# Redesigning a minibinder against an anti-sigma factor antagonist

Our target was the anti-sigma factor antagonist from Ectothiorhodospiraceae, possibly one domain of it.

Target sequence: MPLTTSYSDEDGELIIRISGQFDFGLHRDFRDAYRNATGVRRFVVDLADTEYMDSSALGMLLLLREHAESHSSQVELRNVSGELERILRIANFHQLFPMRN

Starting binder, a 73-residue minibinder: GKEEAEEYQKEGDELKKKYNLDVDIKVDYDEDEDVYEVLVVGKDSKGEEFELSLKTDDEEEVKAFVNYVKKLN

Predicted structure:
Amino acid sequence: MPLTTSYSDEDGELIIRISGQFDFGLHRDFRDAYRNATGVRRFVVDLADTEYMDSSALGMLLLLREHAESHSSQVELRNVSGELERILRIANFHQLFPMRN
Amino acid sequence: GKEEAEEYQKEGDELKKKYNLDVDIKVDYDEDEDVYEVLVVGKDSKGEEFELSLKTDDEEEVKAFVNYVKKLN
Repeated sequence: MPLTTSYSDEDGELIIRISGQFDFGLHRDFRDAYRNATGVRRFVVDLADTEYMDSSALGMLLLLREHAESHSSQVELRNVSGELERILRIANFHQLFPMRN
Repeated sequence: GKEEAEEYQKEGDELKKKYNLDVDIKVDYDEDEDVYEVLVVGKDSKGEEFELSLKTDDEEEVKAFVNYVKKLN
């Protein structure tokens, strides 16, 4: 499954896990993962198994952040590899998203 | 549609001017795929070029993305 979701009721977290290619092919699945979710304190994008991201993935992350702000929810990126971290830093995303392991 | 894309382009241009942004914003509509395409190209603090893109059929996402651009450096 290139995109899966799970909800942690204990922490109020909606975890979106991306496996493989994080690109435009996931646009609808990514949007549908969070768009109608209610009661979410934190949206988590788990990139542990993500092998690649492009500019459309960065755009999708920004849309998630805008969604979260309008719903008073937090957003964080989790398990960002060194290669993906380099991409995110070039786009200055390390200042926009908390990154956790 | 195409008319809405022109409106969003104008909004992006106005935001660029209002917030003195060092980015280029382009909003197009692909009639064949029935999607909007938004491209933002700019430079980070080290002078490296970066690119952000959005393809969506949802006009609310286009508006949100264009409006969010004001938070980019």

Every structure and every binding effect described here was computed, not measured.

## E61D and F65H

The first variant carried two substitutions in the binder's second helix. At baseline, Glu61 hydrogen-bonded to the target's His27, formed a salt bridge with its Arg31 and touched its Leu63. Phe65, one turn further along, lay against the target's Gly59, Leu62 and Leu63. E61D kept the acid but shortened it; F65H traded a greasy ring for a more polar one.

With E61D and F65H installed, the binder was predicted to prove inferior, so the baseline stood. The model could not place either new side chain reliably, so the contacts offer no explanation. One inference is that histidine, being more polar, suited the target's leucines less well than phenylalanine.

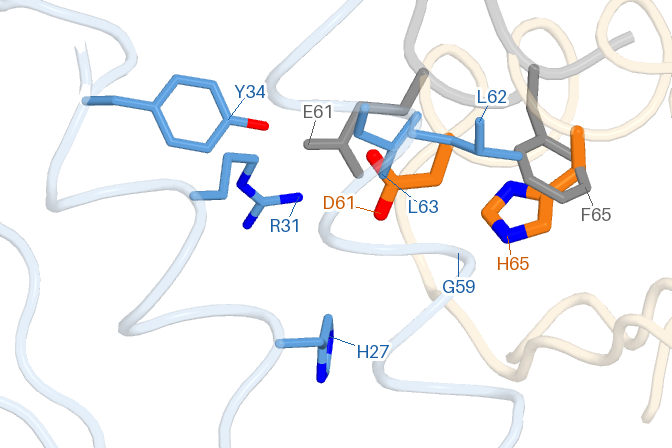
Close-up of E61D and F65H, with the old side chains in gray, the new ones in orange and target residues including His27, Arg31, Leu62 and Leu63 in blue. These views use one predicted model apiece and draw its polar contacts as dashes; the description keeps to bonds found in a majority of the models.

## F50S and E51S

Next we moved to the binder's third strand. Baseline Phe50 only grazed the target's Ile90 and Ala91, while its neighbor Glu51 sat against the target's Ser55. Both became serine, which is small and polar.

In the F50S and E51S variant, recognition of the target was predicted to be poorer, and neither substitution was kept. Again, the new residues had no dependable modelled position. Serine offers far less hydrophobic surface than phenylalanine, which may have mattered beside Ile90 and Ala91, but the two changes cannot be separated.

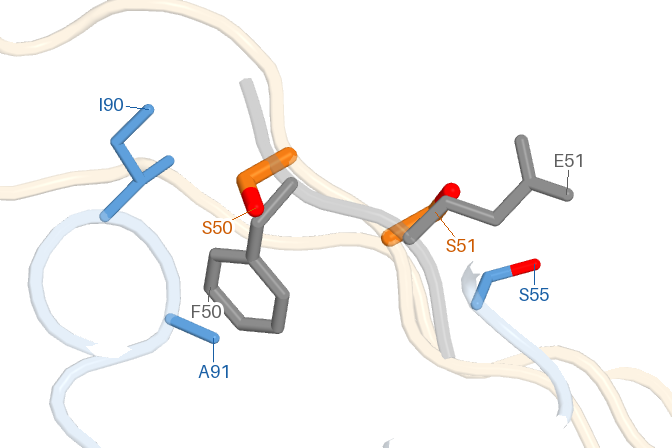
Close-up of F50S and E51S, with the target's Ser55, Ile90 and Ala91 drawn.

## L52I

This variant held a single substitution, also in strand 3. Baseline Leu52 pressed against the target's Leu58 and Phe93. Isoleucine has the same number of carbons and is just as hydrophobic, but it branches closer to the backbone.

The binder was changed by L52I, and what followed for predicted binding was enhancement. The substitution joined the baseline. Ile52 kept Leu58 and Phe93 and added the target's Leu62, while the binder's Phe65 let go of Gly59. The likely reason is that the different branching let a side chain of equal size meet one more hydrophobic neighbor.

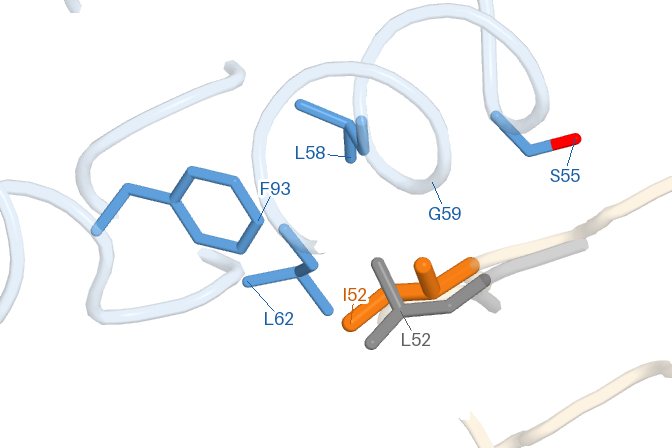
Close-up of L52I, with target residues including Leu58, Leu62 and Phe93 drawn.

## D57P and F65L

Asp57 sat in the loop between strand 3 and helix 2, where it formed a salt bridge with the target's Arg31. Phe65, in helix 2, was by now touching only the target's Leu62. D57P removed the charge, and F65L swapped the aromatic ring for a smaller aliphatic chain.

With D57P and F65L installed, the binder was predicted to prove superior, and both substitutions were carried forward. The contacts do not explain it: Pro57 touched nothing consistently, and Leu65 made only slight contact with Leu62. Nor can we say which of the two helped.

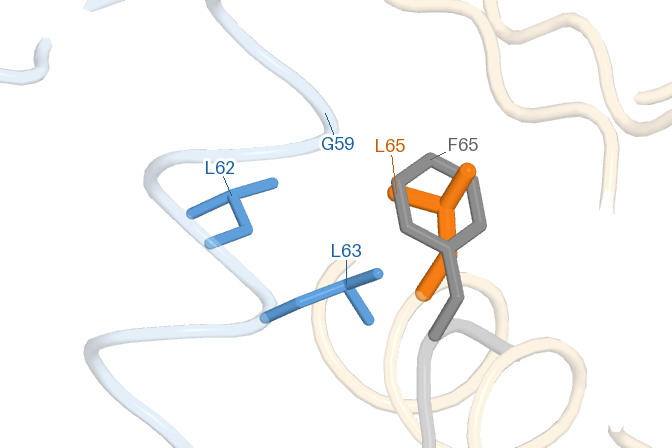
Close-up of F65L, with the target's Gly59, Leu62 and Leu63 drawn.

## E51T and I52F

Back in strand 3, baseline Glu51 rested on the target's Ser55, and the newly adopted Ile52 touched Leu58, Leu62 and Phe93. E51T removed a charge; I52F put a bulky ring where a compact aliphatic chain had been.

In the E51T and I52F variant, recognition of the target was predicted to be far poorer, so the baseline was unchanged. Neither new side chain could be positioned with confidence. Phenylalanine's extra bulk is a plausible culprit, though E51T came along with it.

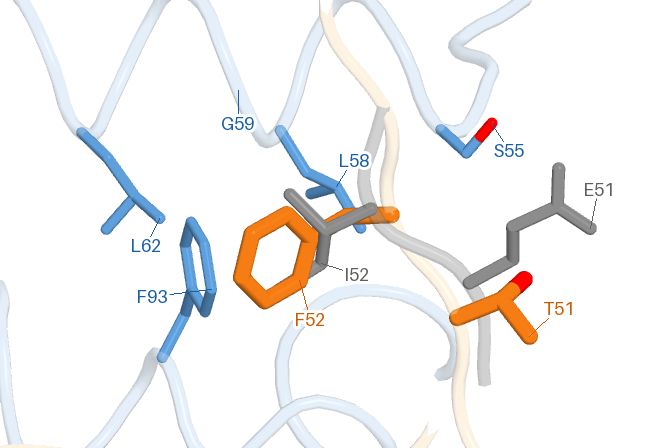
Close-up of E51T and I52F, with target residues including Ser55, Leu58, Leu62 and Phe93 drawn.

## L54W and E61M

Leu54, near the end of strand 3, lay against the target's Leu63. Glu61, across in helix 2, touched that same leucine in this baseline. L54W introduced the largest natural side chain, and E61M replaced an acid with a flexible hydrophobic one.

The binder was changed by L54W and E61M, and what followed for predicted binding was severe impairment. Neither substitution was retained. The model gave no trustworthy arrangement for either residue, so there are no new contacts to interpret. Tryptophan may simply have been too large for the space leucine had filled.

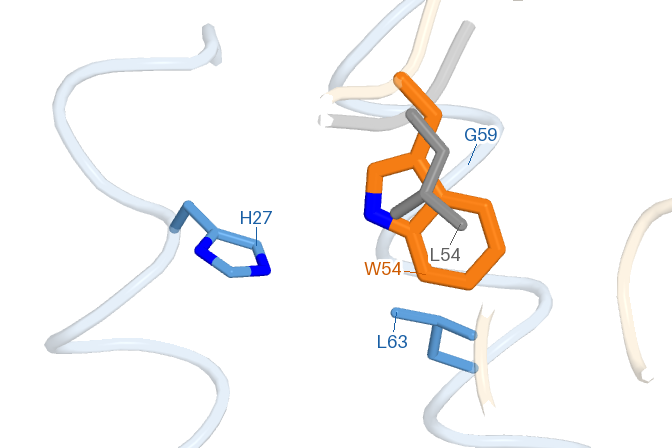
Close-up of L54W, laid onto the earlier design's pose, with the target's His27, Gly59 and Leu63 drawn.

## L54F and E61Q

The same two positions changed again, from the same baseline contacts with the target's Leu63. L54F brought a smaller ring than tryptophan. E61Q kept roughly the length of glutamate but removed its negative charge.

With L54F and E61Q installed, the binder was predicted to prove far inferior, and the baseline held. Once more the computed placement was too uncertain to read. Phenylalanine is still bulkier than leucine, so size remains a possible reason, but the loss of charge at position 61 cannot be excluded.

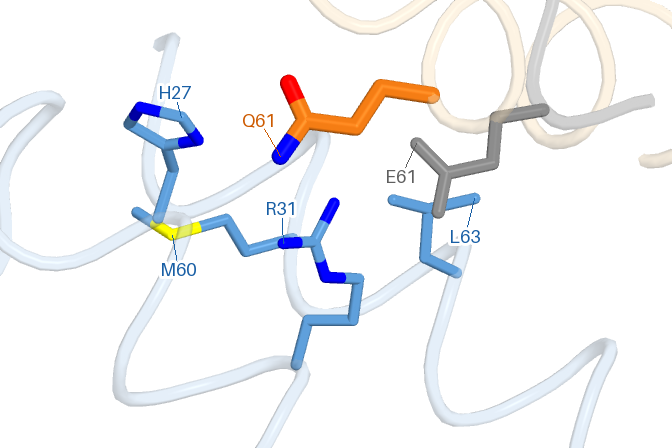
Close-up of E61Q, with the target's His27, Arg31, Met60 and Leu63 drawn.

## P57D and A64I

One substitution here restored an earlier residue. Loop residue Pro57, which had no steady partner on the target, went back to aspartate. In helix 2, Ala64 touched the target's Glu66, and A64I gave it a larger hydrophobic side chain.

In the P57D and A64I variant, recognition of the target was predicted to be better, and both substitutions entered the baseline. Asp57 regained its salt bridge with the target's Arg31. Ile64 kept Glu66 and reached Leu63 as well. Opposite charges at one site and added hydrophobic contact at the other both fit the gain, but their shares are unknown.

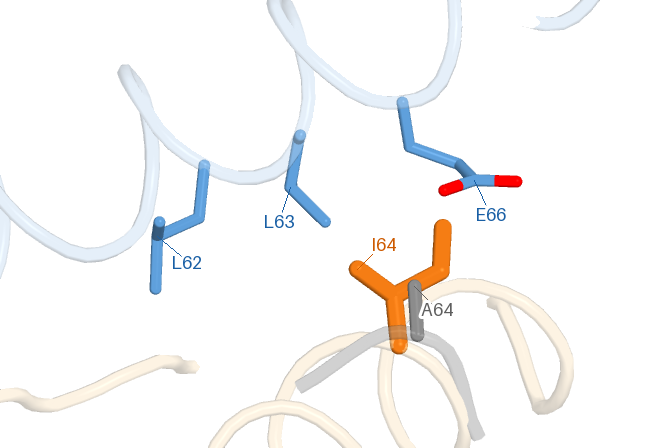
Close-up of A64I, with the target's Leu62, Leu63 and Glu66 drawn.

## S53Q and I64L

Ser53, in the middle of strand 3, paired backbone to backbone with the target's Ser55. It also hydrogen-bonded to and touched that serine, and its side chain bonded to the backbone of Ser56. Ile64 touched Leu63 and Glu66. S53Q was a longer polar residue; I64L was a hydrophobic swap of equal size.

The binder was changed by S53Q and I64L, and what followed for predicted binding was severe impairment. The baseline stayed put. Gln53 kept the backbone pairing and bonded to both serines, but the link to Ser56's backbone was gone. Leu64 kept Leu63 and lost Glu66. Glutamine's greater length may have suited this close pairing poorly, though these modest contact changes hardly account for so large a drop.

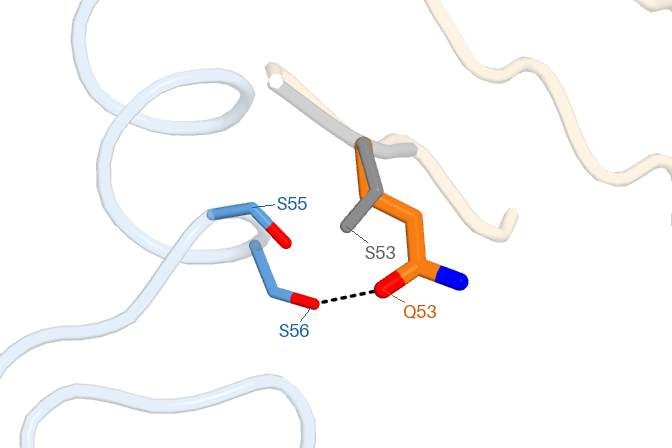
Close-up of S53Q, with the target's Ser55 and Ser56 drawn.

## E51V and E61R

In the current baseline, strand residue Glu51 both hydrogen-bonded to and touched the target's Ser55. Helix residue Glu61 had its hydrogen bond to His27 and salt bridge to Arg31 again, along with contact to Leu63. E51V removed one acid, and E61R reversed the charge of the other.

With E51V and E61R installed, the binder was predicted to prove far inferior, and neither was kept. Val51 still touched Ser55 but no longer hydrogen-bonded to it. Arg61 lay against Arg31 and Leu63, and the binder's Asp57 lost its own salt bridge with Arg31. Repulsion between two positive charges is the likeliest reason.

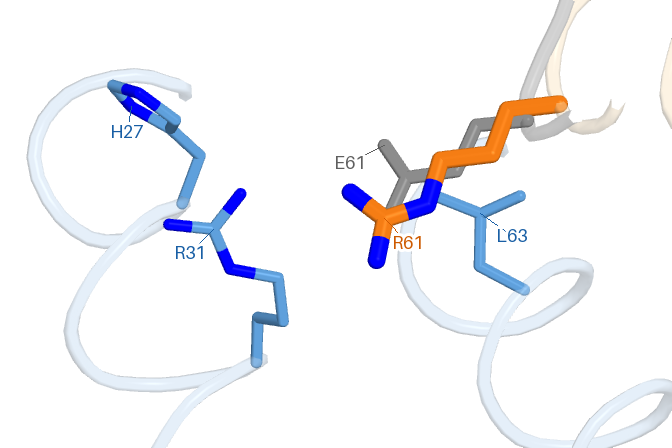
Close-up of E61R, with the target's His27, Arg31 and Leu63 drawn.

## D32E

Asp32 sat in a loop of the binder and had no steady contact with the target. D32E lengthened the side chain by one carbon and preserved its charge.

In the D32E variant, recognition of the target was predicted to be essentially intact. The substitution was not carried forward. Glu32 made no steady contact either, which fits a conservative change away from the interface.

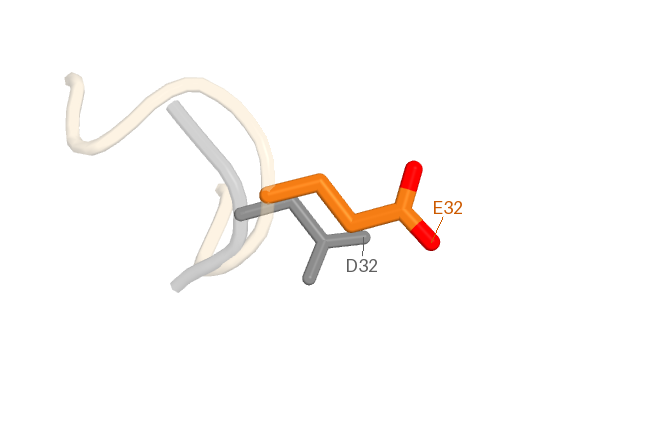
Close-up of D32E, where no target residue is close enough to be drawn.

## L54F and I64A

Leu54 still lay against the target's Leu63, and Ile64 touched Leu63 and Glu66. L54F returned with a different partner: I64A, which cut the helix side chain back to a single carbon.

The binder was changed by L54F and I64A, and what followed for predicted binding was severe impairment. The baseline survived. This time the model was readable. Phe54 touched six target residues: Phe24, His27, Ser56, Gly59, Met60 and Leu63. Leu65 gained Leu62 and Leu63, while Ala64 kept only Glu66. Yet the neighboring Ser53 lost its backbone pairing, hydrogen bond and contact with Ser55. The ring's bulk probably disturbed the strand, so more contact at one residue did not mean a better interface.

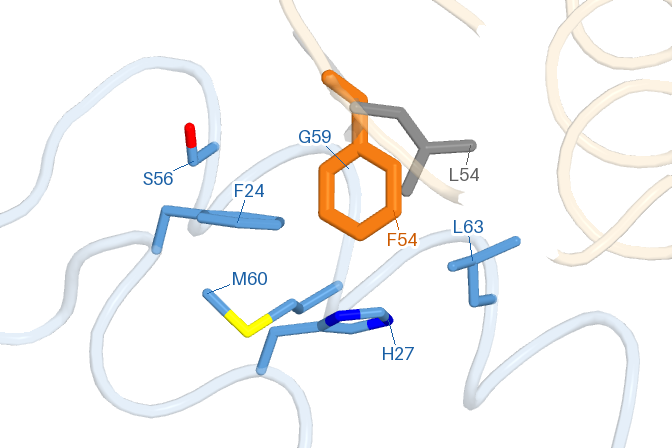
Close-up of L54F, with target residues including Phe24, His27, Met60 and Leu63 drawn.

## E51H and L54Y

Glu51 again began with its hydrogen bond and contact to the target's Ser55, and Leu54 with Leu63. E51H replaced the acid with a ring, and L54Y added an aromatic ring bearing a hydroxyl.

With E51H and L54Y installed, the binder was predicted to prove inferior, so the baseline remained. His51 only brushed Ser55 and Leu58. Tyr54 spread over Phe24, His27, Met60 and Leu63, and Leu65 gained Leu62 and Leu63. Ser53 exchanged its side-chain bond to Ser56's backbone for one made by its own backbone, and lost contact with Ser55. Asp57 lost Arg31. Aromatic bulk at position 54 is again a reasonable suspect.

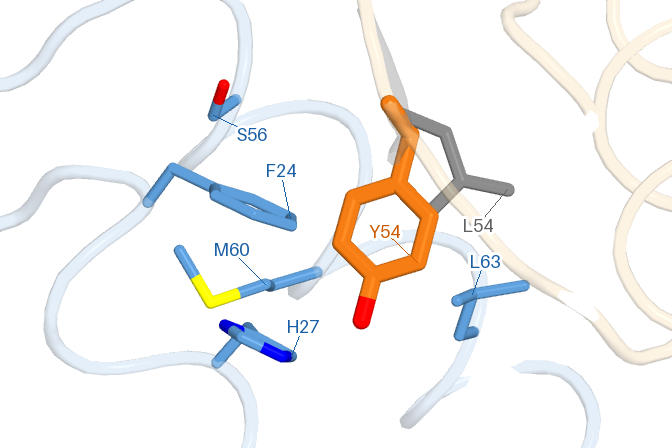
Close-up of L54Y, with target residues including Phe24, His27, Met60 and Leu63 drawn.

## E51N and I52Q

Here Glu51 faced Ser55 as before, while Ile52 sat among the target's Leu58, Leu62 and Phe93. E51N removed the charge, and I52Q placed a polar side chain in that hydrophobic setting.

In the E51N and I52Q variant, recognition of the target was predicted to be poorer, and the baseline did not move. Gln52 still touched the same three residues, but Asn51 held nothing steadily. Ser53 lost its backbone pairing and contact with Ser55, and Phe50 lost Ile90. New bonds from Thr56 to His27 and Asp58 to Arg31, plus contact between Tyr68 and Glu66, did not compensate. A polar amide among hydrophobic side chains is the probable weakness.

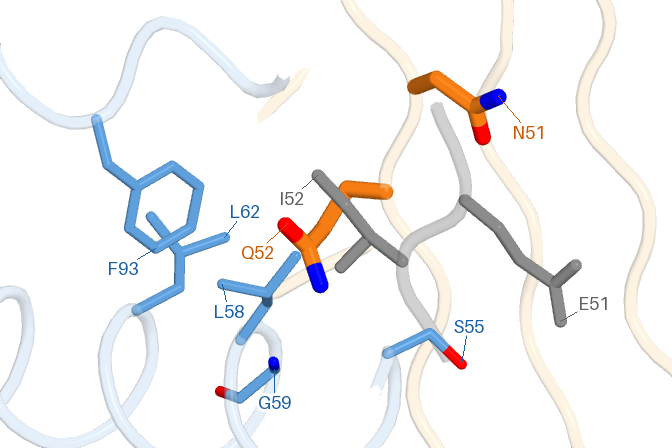
Close-up of E51N and I52Q, with target residues including Ser55, Leu58, Leu62 and Phe93 drawn.

## V35L and G42S

Both of these positions lay in the binder's second strand, and neither Val35 nor Gly42 had a steady contact with the target. V35L lengthened a hydrophobic side chain; G42S added a small polar one.

The binder was changed by V35L and G42S, and what followed for predicted binding was enhancement. Both joined the baseline. Leu35 just reached the target's Phe24, and Ser42 touched nothing. Elsewhere, the binder's Glu48 gained a salt bridge with the target's Arg86, while Glu51 lost its contact with Ser55. The new charge pair may have contributed, but how these substitutions led to it is unclear.

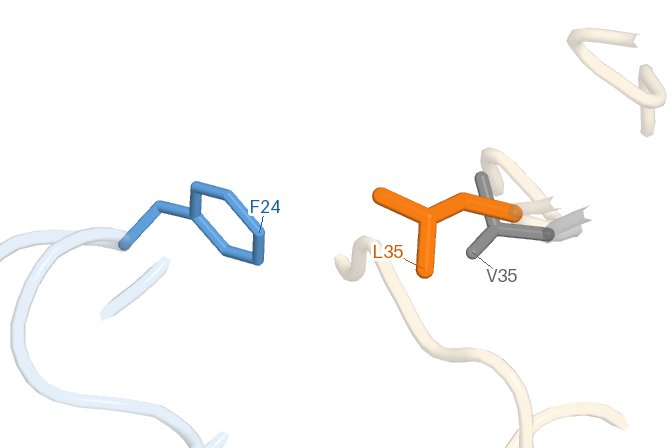
Close-up of V35L, with the target's Phe24 drawn.

## F50E and D57Y

Phe50 now rested on the target's Ile90 and Ala91, and Asp57 held its salt bridge with Arg31. F50E put a charge in place of a hydrophobic ring, and D57Y did the reverse.

With F50E and D57Y installed, the binder was predicted to prove inferior, and both were dropped. The whole modelled pose shifted. Glu50 kept only Ile90, Tyr57 moved onto Phe24 and His27, and Glu48 lost both Arg86 and Ile90. Ile52 gave up Leu62 for Ser55, and Ser53's backbone pairing moved to Ser56. Losing the negative charge opposite Arg31 is one likely cost.

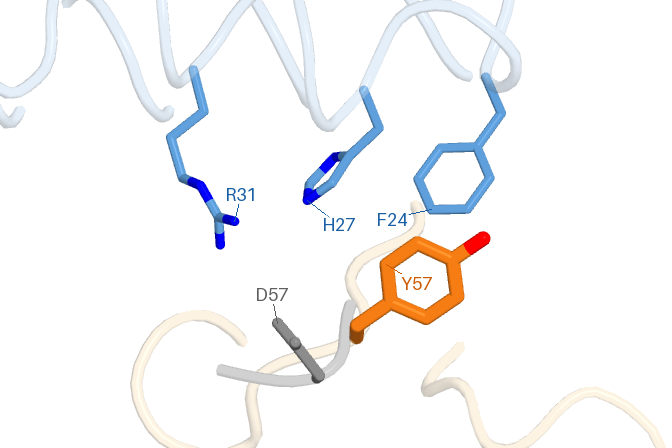
Close-up of D57Y, with the target's Phe24, His27 and Arg31 drawn.

## L54F and K55E

Leu54 lay against the target's Leu63, and the adjacent Lys55 against its Phe24. L54F appeared beside K55E, which reversed the charge at the next strand position.

In the L54F and K55E variant, recognition of the target was predicted to be far poorer, leaving the baseline in place. Phe54 touched the same six target residues seen earlier, and Glu55 stayed on Phe24. But Ser53 lost its backbone pairing with Ser55, Ile52 lost Leu62 and Glu48 lost Ile90, with only a Leu65 contact to Leu62 gained. The larger ring again seems to have cost more than it added.

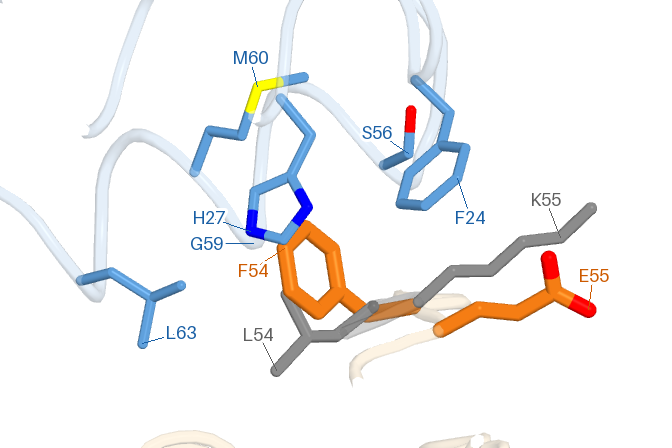
Close-up of L54F and K55E, with target residues including Phe24, His27, Met60 and Leu63 drawn.

## K55E and D57Q

K55E came back, now with D57Q in the neighboring loop. The starting contacts were Lys55 on the target's Phe24 and Asp57 in its salt bridge with Arg31.

The binder was changed by K55E and D57Q, and what followed for predicted binding was impairment. Neither was adopted. Glu55 still touched Phe24, but Gln57 had no steady partner. Uncharged glutamine cannot form a salt bridge with Arg31, which probably explains part of the loss.

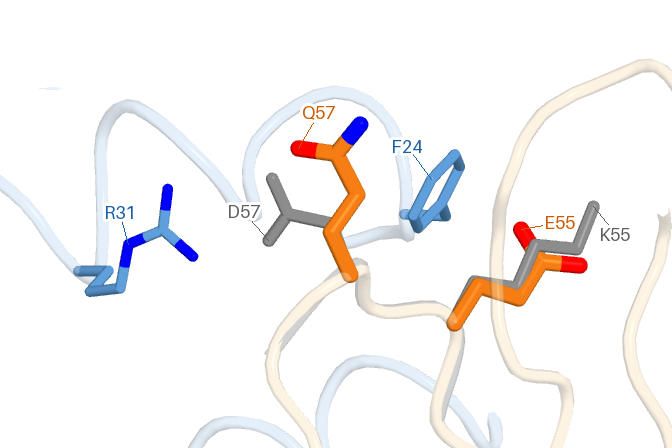
Close-up of K55E and D57Q, with the target's Phe24 and Arg31 drawn.

## I52L and I64A

I52L reversed the earlier change in strand 3, where Ile52 touched Leu58, Leu62 and Phe93. I64A shortened the helix residue that lay against Leu63 and Glu66.

With I52L and I64A installed, the binder was predicted to prove far inferior, and the baseline was kept. Leu52 touched the same three target residues, whereas Ala64 only skimmed its two. The binder's Lys71 gained a salt bridge with the target's Glu69. Alanine's smaller hydrophobic surface may have hurt, but the contacts do not account for the size of the drop.

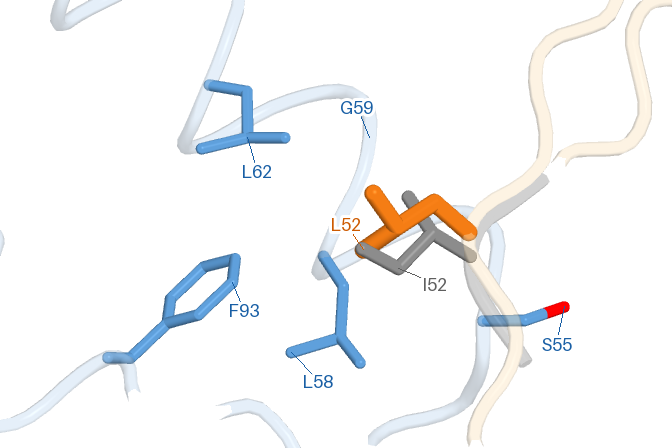
Close-up of I52L, with target residues including Leu58, Leu62 and Phe93 drawn.

## The final design

The overall best was the baseline formed when V35L and G42S were adopted. It also carried L52I, A64I and F65L, with Asp57 restored. It was predicted to bind far better than the starting design, through a confidently modelled interface.

Final binder sequence: GKEEAEEYQKEGDELKKKYNLDVDIKVDYDEDEDLYEVLVVSKDSKGEEFEISLKTDDEEEVKILVNYVKKLN

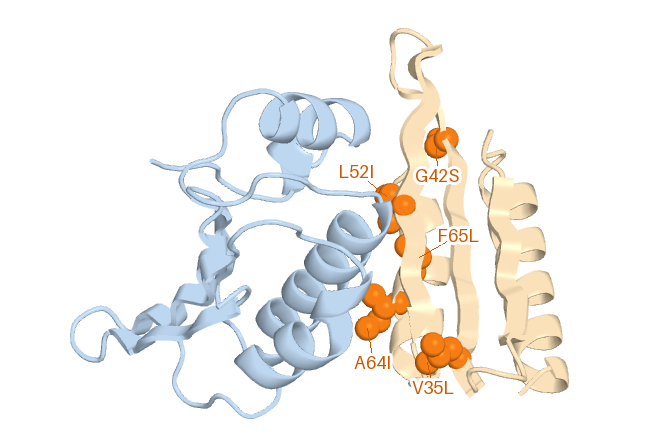
The whole final complex, with the target in pale blue, the binder in pale orange and the side chains that differ from the start as orange spheres.

## What this target wants from a binder

The target offered a hydrophobic helical surface with serines and arginines around it, and the predictions favor a binder that matches each part.

Strand 3 carried much of the interface. At position 52, they favor isoleucine against Leu58, Leu62 and Phe93; L52I helped on its own, while phenylalanine, glutamine and a return to leucine all lost in company. Position 54 favors leucine: tryptophan, phenylalanine and tyrosine lost every time, always with a partner, even when they touched more of the target. Phenylalanine at 50 suits Ile90 and Ala91, and serine at 53 suits Ser55 and Ser56, though the evidence for both comes from paired changes. Lysine at 55 was favored over glutamate in two pairs.

Acids suit the arginines. Glu61 and Asp57 faced Arg31, and Glu48 faced Arg86. Every replacement of Glu61 lost, though never alone. Asp57 is less certain, since proline was once carried forward alongside F65L.

In helix 2, isoleucine at 64 is favored beside Leu63 and Glu66, again from paired changes. Leucine at 65 was adopted without a contact to explain it, as were Leu35 and Ser42 in strand 2.

What to avoid, on these predictions, is aromatic bulk at 54, positive charge facing Arg31, and polar or charged side chains where the target is hydrophobic. Contact alone is a poor guide: a residue that touches more can still unsettle its neighbors.